Editing a minibinder against an SCO family protein

The target is an SCO family protein from Pseudobdellovibrionaceae.

Target sequence: MCQGHEWRFQMKYLFLLTMILGHVTFAHDKHTDSLKAGTPLGGTSILQLDSSWKNQKGESVKLTDLRGKNRFVVMLYTRCDTACPLIVEDLKGIATEIDSKNADKVEVSIFSLDSLRESPASLLAFSKKRKLPSQWGLLTSDSDAVAELAAALGVRYKRLQNGDFIHSNVIYFLNKNGEVVAQKEGLKTPRTEFLKQVRKNL

Starting binder sequence: DAVAAEIDRLGREAGIKSKKSLLNLRFILRANGVTDPTSEKGRSAIAQFAEFLLEAKRATGTPPDEDTDAALAYANKFWNEQDFQ

Predicted complex (target, then binder):
């Protein structure tokens, strides 16, 4: 059984106010307003990670091979019967809505959390079962590569004794340099703000 | 970039030594929305990850004055699991 974990990013909003010289200071967490999750920080391209992955065709893929294309990224695992069908359908809808016919194709890469059981064959079977576009990449690697990528993206996960995972459900949008520039958290959250940020970075 | 250099400096002060571990720290701060690594939030995240790295060194038999890929990977496991107890 797949354990999808809805991550509520709790934001404490007070007010959008300018600092006025003199007496008014508002104590609130300014980080929710000035640097959103997904804003690039120098030196934070996932292309700097040196891990090697295998795709559903059995081909070796280095993260540096992903350079040059805008990309949706998700971490999930193929044995997940509940959250993963939902996030995959959300991802299909998002990919369909984004039109880049004139300049660039937006790619989709799904990285498996399930290093112990995932194989190119199981990824291919999942792609066929979910009727994913054949150009989507489904990728597996060892547990060290998975832990590194999850930390770099901000994905939390825990492997349960029954072999299921509880994990963050986030769709990331990466620019052509492999930097996260937008993300959408949760299984049933609206797409509107996410797509606005994606379109700004096409 | 000046912010990334400051993260590296504070990470080294906390005992994080390798280039790969310091790169990992930058990602963790970005993913948590930290723009000022000297803020309370930034310093806390740096200290917490440094503590996970020390625990990972113990668990992997790595001397405390070294960094290895195995210790870093183990530390990422502690970091990735912290919300689930």
């Amino acid at each position: 059984m797949c354990q999808g974990h809805e991550w509520r990013f709790q934001m404490k909003y007070l007010f959008l106010l300018t600092m006025i010289l003199g007496h008014v200071t508002f104590a609130h967490d300014k980080h929710t307003d000035s640097l959103k999750a997904g804003t690039p920080l120098g030196g934070t391209s996932i292309l700097q990670l040196d891990s090697s992955w295998k795709n559903q065709k059995g081909e070796s893929v280095k993260l540096t091979d992903l350079r040059g294309k805008n990309r949706f990224v998700v971490m999930l695992y193929t044995r997940c019967d509940t959250a993963c069908p939902l996030i995959v359908e959300d991802l299909k809808g998002i990919a369909t809505e984004i039109d880049s016919k004139n300049a660039d194709k937006v790619e989709v890469s799904i990285f498996s959390l399930d290093s112990l059981r995932e194989s190119p064959a199981s990824l291919l079977a999942f792609s066929k079962k979910r009727k994913l576009p054949s150009q989507w990449g489904l990728l597996t690697s060892d547990s060290d590569a998975v832990a590194e990528l999850a930390a770099a993206l901000g994905v939390r996960y825990k492997r349960l004794q029954n072999g299921d995972f509880i994990h963050s459900n986030v769709i990331y949008f990466l620019n052509k340099n492999g930097e996260v520039v937008a993300q959408k958290e949760g299984l049933k959250t609206p797409r509107t703000e996410f797509l606005k940020q994606v379109r700004k970075n096409l | 970039d000046a912010v990334a250099a400051e993260i590296d400096r504070l990470g080294r002060e906390a005992g994080i030594k390798s280039k790969k571990s310091l790169l990992n720290l930058r990602f963790i701060l970005r993913a948590n929305g930290v723009t000022d690594p000297t803020s309370e939030k930034g310093r806390s995240a740096i200290a917490q990850f440094a503590e996970f790295l020390l625990e990972a060194k113990r668990a992997t038999g790595t001397p405390p004055d070294e960094d290895t890929d195995a210790a870093l990977a183990y530390a990422n496991k502690f970091w990735n699991e912290q919300d689930f107890q």

All structures here are computed, and every effect on binding is a judgement drawn from a modelled interface rather than a measurement.

What does T68S do in a loop of the starting binder?

Result: Predicted affinity decreases sharply. Thr68 has no stable contact with the target, yet with serine the mutant cannot be placed on the target with confidence. The edit removes only a methyl group, and the contacts do not explain its effect. The starting design remains the running best.

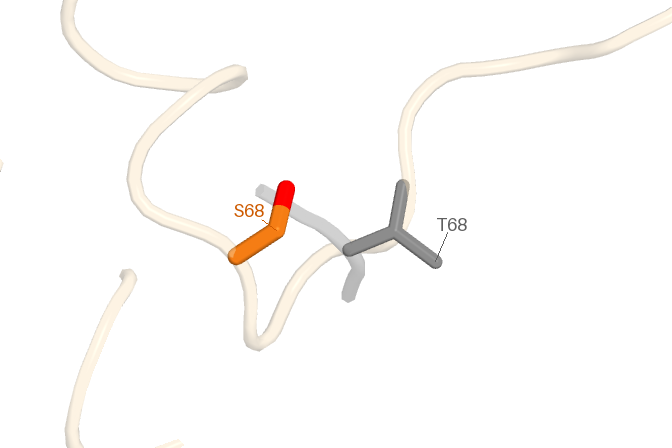
T68S, with no target residue near enough to draw; the close-ups show old side chains in gray, new ones in orange and target residues in blue. In every panel, a dashed line is a polar contact in that particular model; the discussion ignores those that don't recur across predictions.

How does R30N, in the binder's second helix, affect the interface?

Result: The mutant shows a large decrease in predicted affinity. Arg30 lies against the target's Leu41, Thr44 and Val180 and hydrogen-bonds to the backbone of Ala152 and Leu153. Asn30 reaches only Leu41, touching it and bonding to its backbone. The binder shifts, and its Val3, Phe27 and Asn76 lose contact with the target's Leu41, Ile46 and Ala151, respectively. Short, neutral asparagine probably cannot span the site as arginine does. The edit is dropped.

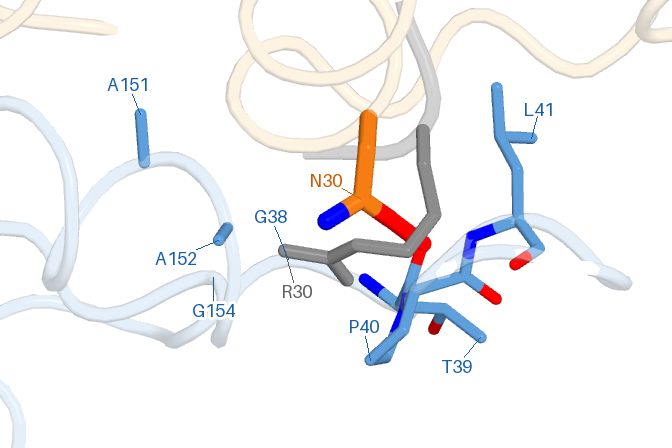
R30N near the target's Leu41, Ala151, Ala152 and Gly154.

What happens with G33K, in the loop after that helix?

Result: Predicted affinity falls steeply. Gly33 only grazes the target's Leu35, and the lysine mutant has no reliable binding position. Glycine permits backbone angles that strain other residues, so the loop may need it to turn. Gly33 stays.

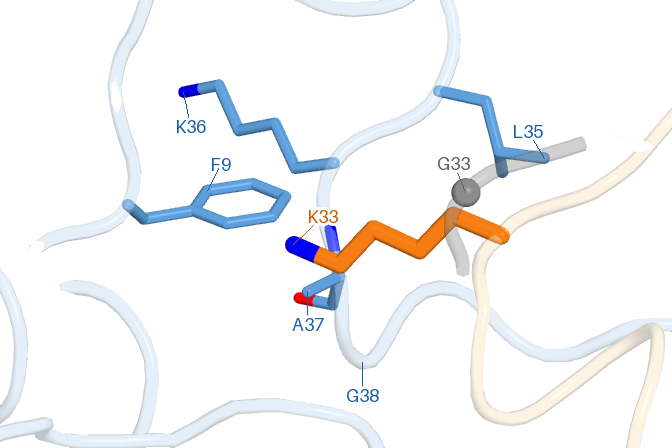
G33K beside the target's Phe9, Leu35 and Lys36.

What comes of exchanging aromatic rings with W79Y in the binder's fourth helix?

Result: There is a large drop in predicted affinity. Trp79 rests against the target's Arg156, whereas the tyrosine mutant yields no trustworthy complex. The broader tryptophan ring may suit the arginine better, or may support the binder's own fold. The running best is unchanged.

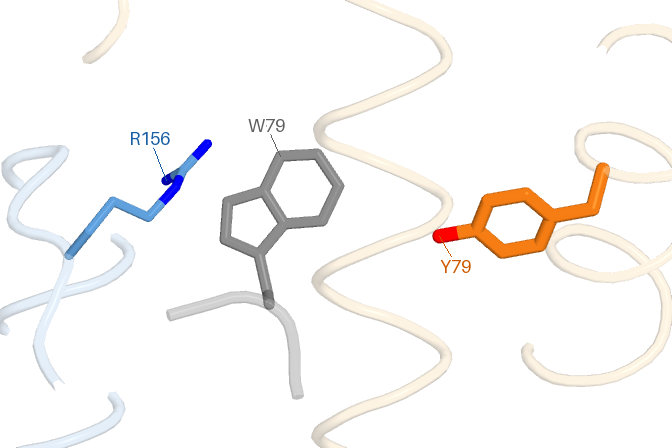
W79Y next to the target's Arg156.

How does the binder respond to D36E, which lengthens an acidic loop residue?

Result: Predicted affinity decreases greatly. Asp36 makes no lasting target contact, and with glutamate the binder's placement becomes uncertain. The contacts offer no explanation, though aspartate often shapes a loop by bonding to nearby backbone. The edit is set aside.

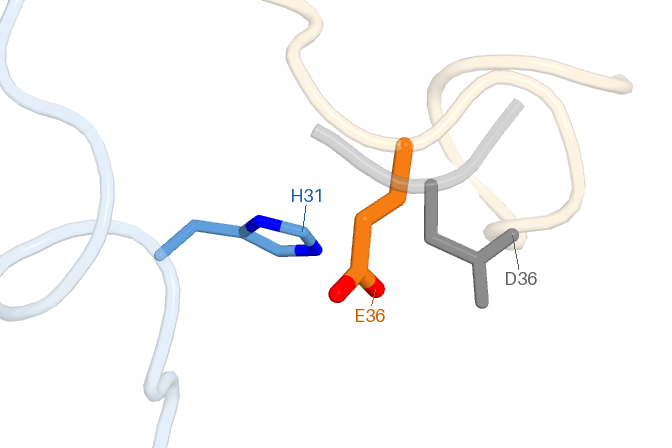
D36E with the target's His31.

What is the effect of N76L in the binder's fourth helix?

Result: Predicted affinity increases. Asn76 sits against the target's Ala147 and Ala151. In a shifted complex, Leu76 keeps Ala147 and meets Glu148 in place of Ala151. Leucine plausibly suits this alanine-rich target helix because it buries a nonpolar surface where asparagine offered a polar amide. It also favors a helical backbone. This mutant becomes the running best.

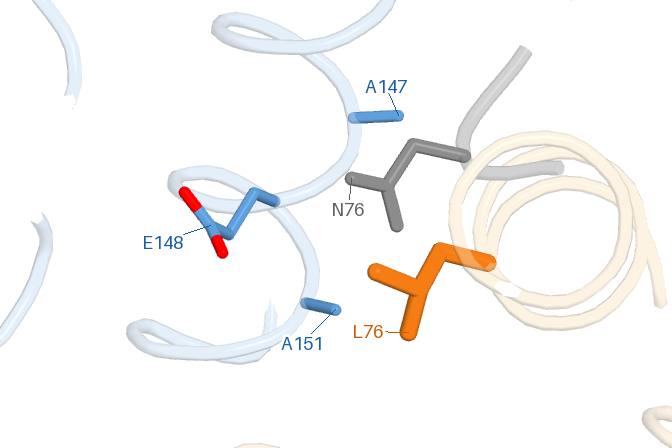
N76L against the target's Ala147, Glu148 and Ala151.

With Leu76 in place, what does E51V do in the binder's third helix?

Result: Predicted affinity is much lower than for the running best. Glu51 just brushes the target's Met19, and Val51 has no persistent contact. The binder moves, and the target's Arg156 loses its hydrogen bond with binder Asn32, along with its backbone hydrogen bond and packing with binder Trp79. The damage seems indirect, perhaps because branched valine disturbs the helix. The edit is discarded.

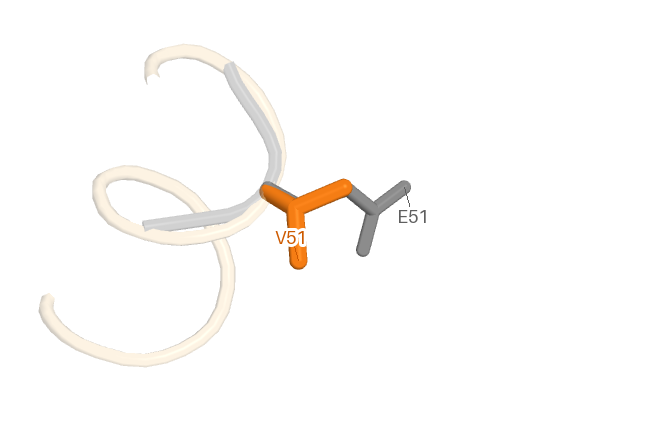
E51V, with no target residue close enough to be drawn.

And what about E51G at the same position?

Result: Predicted affinity is essentially unchanged. The light touch on the target's Met19 disappears and the binder shifts here too. Glutamate therefore looks dispensable, which suggests that the trouble with valine comes from its shape. The running best keeps Glu51.

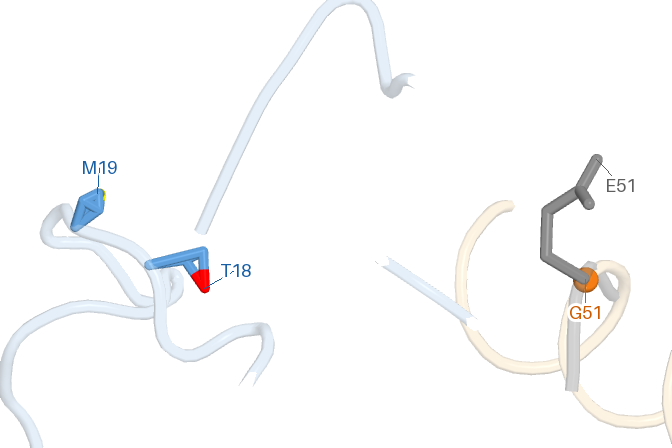
E51G near the target's Thr18 and Met19.

What follows from K20L in the binder's second helix?

Result: The edit brings a steep decrease in predicted affinity. Lys20 forms salt bridges with the target's Asp50 and Glu148, and the leucine mutant finds no dependable position. Leucine cannot pair with these acids, so the likely cause is the loss of a charged anchor. Lys20 is retained.

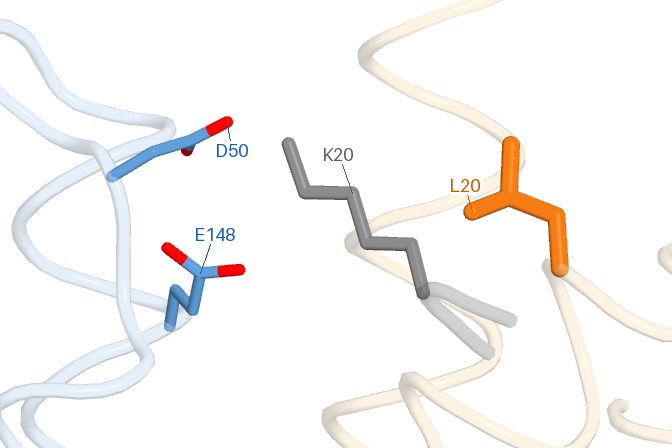
K20L facing the target's Asp50 and Glu148.

Back in the binder's third helix, how does E51P fare?

Result: Predicted affinity drops heavily. Glu51 has only its faint contact with the target's Met19, but the proline mutant cannot be docked with confidence. Proline lacks the backbone hydrogen that a helix uses. Since glycine is tolerated and valine is not, this position may be sensitive to bulk close to the backbone. Helix preference alone is insufficient, because glycine is also a poor helix former. The edit is not kept.

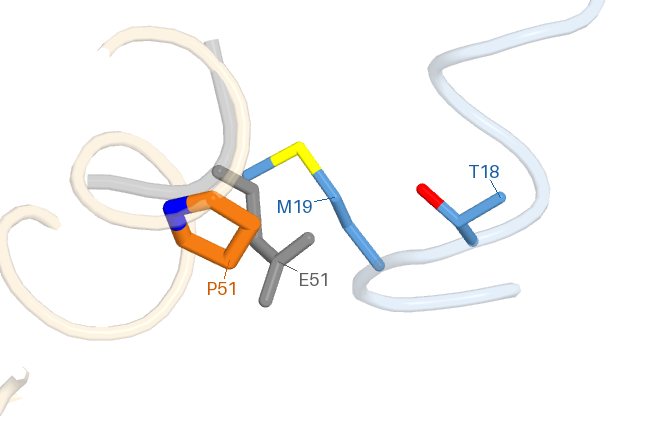
E51P near the target's Thr18 and Met19.

What does F27L change in the binder's second helix?

Result: The mutant shows an increase in predicted affinity. Phe27 contacts the target's Thr44, Ser45, Ile46, Leu49 and Ala152, while Leu27 keeps only Thr44, Leu49 and Ala152. As the binder resettles, its Ile28 gains contact with the target's Ala151, and its Trp79 comes away from the target's Arg156. The smaller hydrophobic side chain may let the helix seat better, so fit seems to matter more than breadth of contact. The running best now carries F27L+N76L.

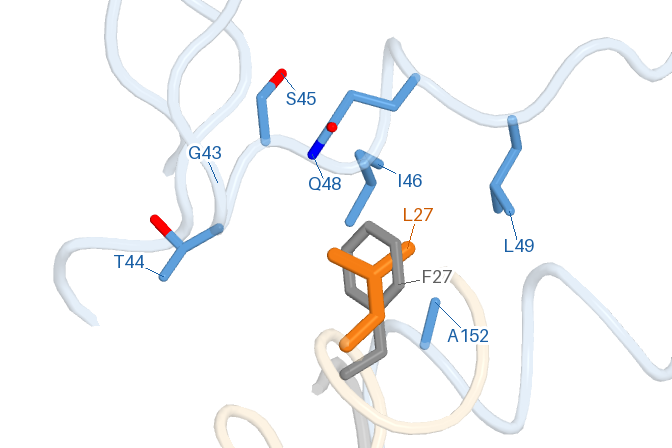
F27L among the target's Thr44, Ser45, Ile46, Leu49 and Ala152.

One helical turn away, what is the effect of L23Y?

Result: Predicted affinity decreases markedly. Leu23 leans on the target's Gln48. Tyr23 keeps that contact, adds Leu49 and hydrogen-bonds to the backbone of Ser45. However, the binder shifts. Its Arg30 picks up the target's Leu41, but its Phe84 loses the target's Tyr157, Lys158 and Ile166. The larger ring appears to gain locally at the expense of the far end of the interface. Leu23 stays.

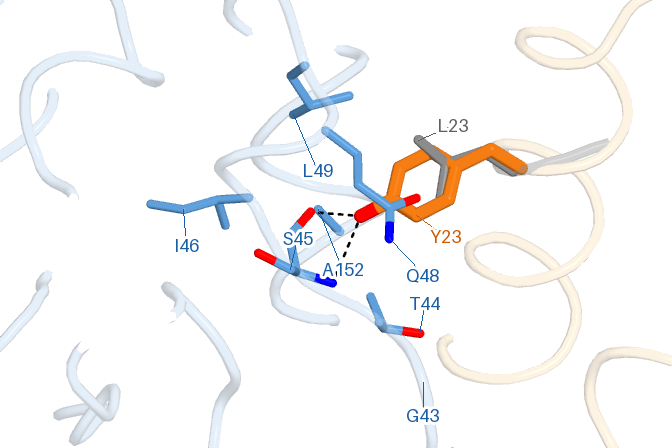
L23Y beside the target's Ser45, Gln48 and Leu49.

How does N32L, late in the binder's second helix, turn out?

Result: Predicted affinity holds about level. Asn32 hydrogen-bonds to the target's Arg156, whereas Leu32 only skims Arg156 and Met19. That bond may contribute little, or leucine's stronger helix preference may offset its loss. The running best stands.

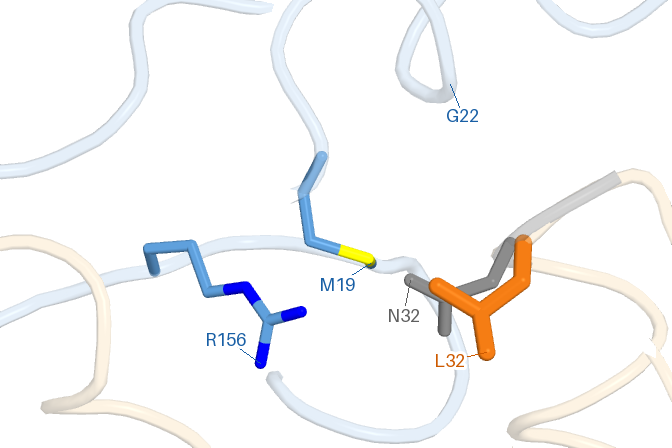
N32L near the target's Met19, Gly22 and Arg156.

What does R30K do at the position tested earlier with asparagine?

Result: There is no clear change in predicted affinity. In the running best, Arg30 touches the target's Thr44 and Val180 and bonds to the backbone of Ala152 and Leu153. Lys30 keeps Thr44 and bonds to the backbone of Val180 instead, while binder Phe84 loses the target's His167. Taken with R30N, this suggests that length and positive charge matter more than the exact bonding partner. Arg30 is kept.

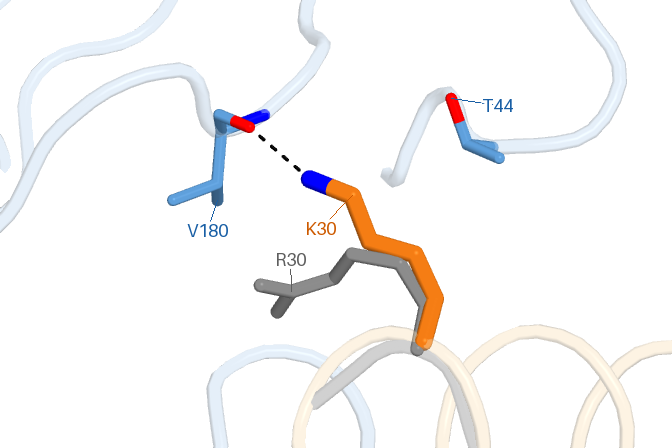
R30K with the target's Thr44 and Val180.

What happens with A73R in the binder's fourth helix?

Result: A large decrease in predicted affinity follows. Ala73 sits against the target's Asp144. Arginine could in principle form a salt bridge there, but the mutant gives no confident complex. There may simply be too little room for it. The edit is dropped.

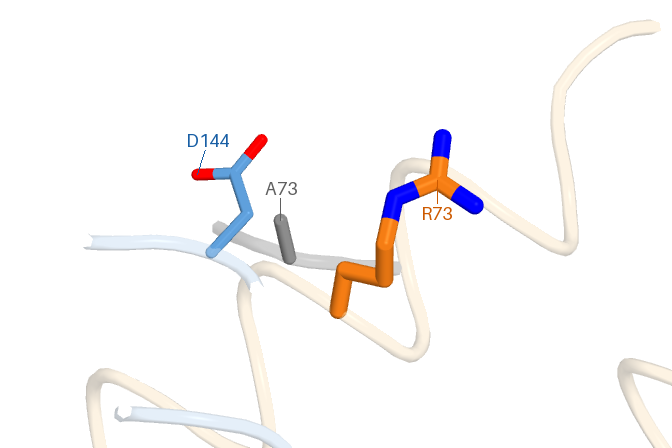
A73R next to the target's Asp144.

The overall best design is F27L+N76L. Its predicted affinity is far higher than that of the starting binder, and its interface is modelled with confidence.

Final binder sequence: DAVAAEIDRLGREAGIKSKKSLLNLRLILRANGVTDPTSEKGRSAIAQFAEFLLEAKRATGTPPDEDTDAALAYALKFWNEQDFQ

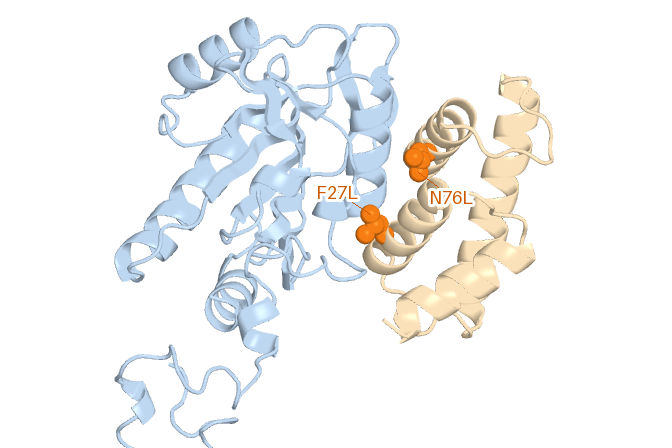
The final complex, with the target in pale blue, the binder in pale orange and the side chains changed by F27L+N76L as orange spheres.

For this target, the predictions favor moderate hydrophobic side chains flanked by positive charges. On the binder's second helix, Leu27 covers the target's Thr44, Leu49 and Ala152, Leu23 meets Gln48, and Ile28 meets Ala151. Lys20 pairs with the target's Asp50 and Glu148, and position 30 does well with a long basic residue, arginine or lysine, near the target's Thr44 and Val180.

On the binder's fourth helix, they favor leucine at 76 against the target's Ala147 and Glu148, small alanine at 73, and tryptophan over tyrosine at 79. The binder's Lys77 pairs with the target's Asp144, Asn80 bonds to the backbone of Ala147, Ala151 and Tyr157, Glu81 touches Lys158, Asp83 pairs with Arg156, and Phe84 lies across Arg156 to Lys158, Ile166 and His167. These binder positions are not edited here, so their preferences remain untested.

The predictions argue against aromatic bulk at binder positions 23 and 27, leucine at 20, asparagine at 30, arginine at 73, and valine or proline at 51. They also favor keeping the binder's loop residues Gly33, Asp36 and Thr68, where the edits tried are costly despite little or no contact with the target.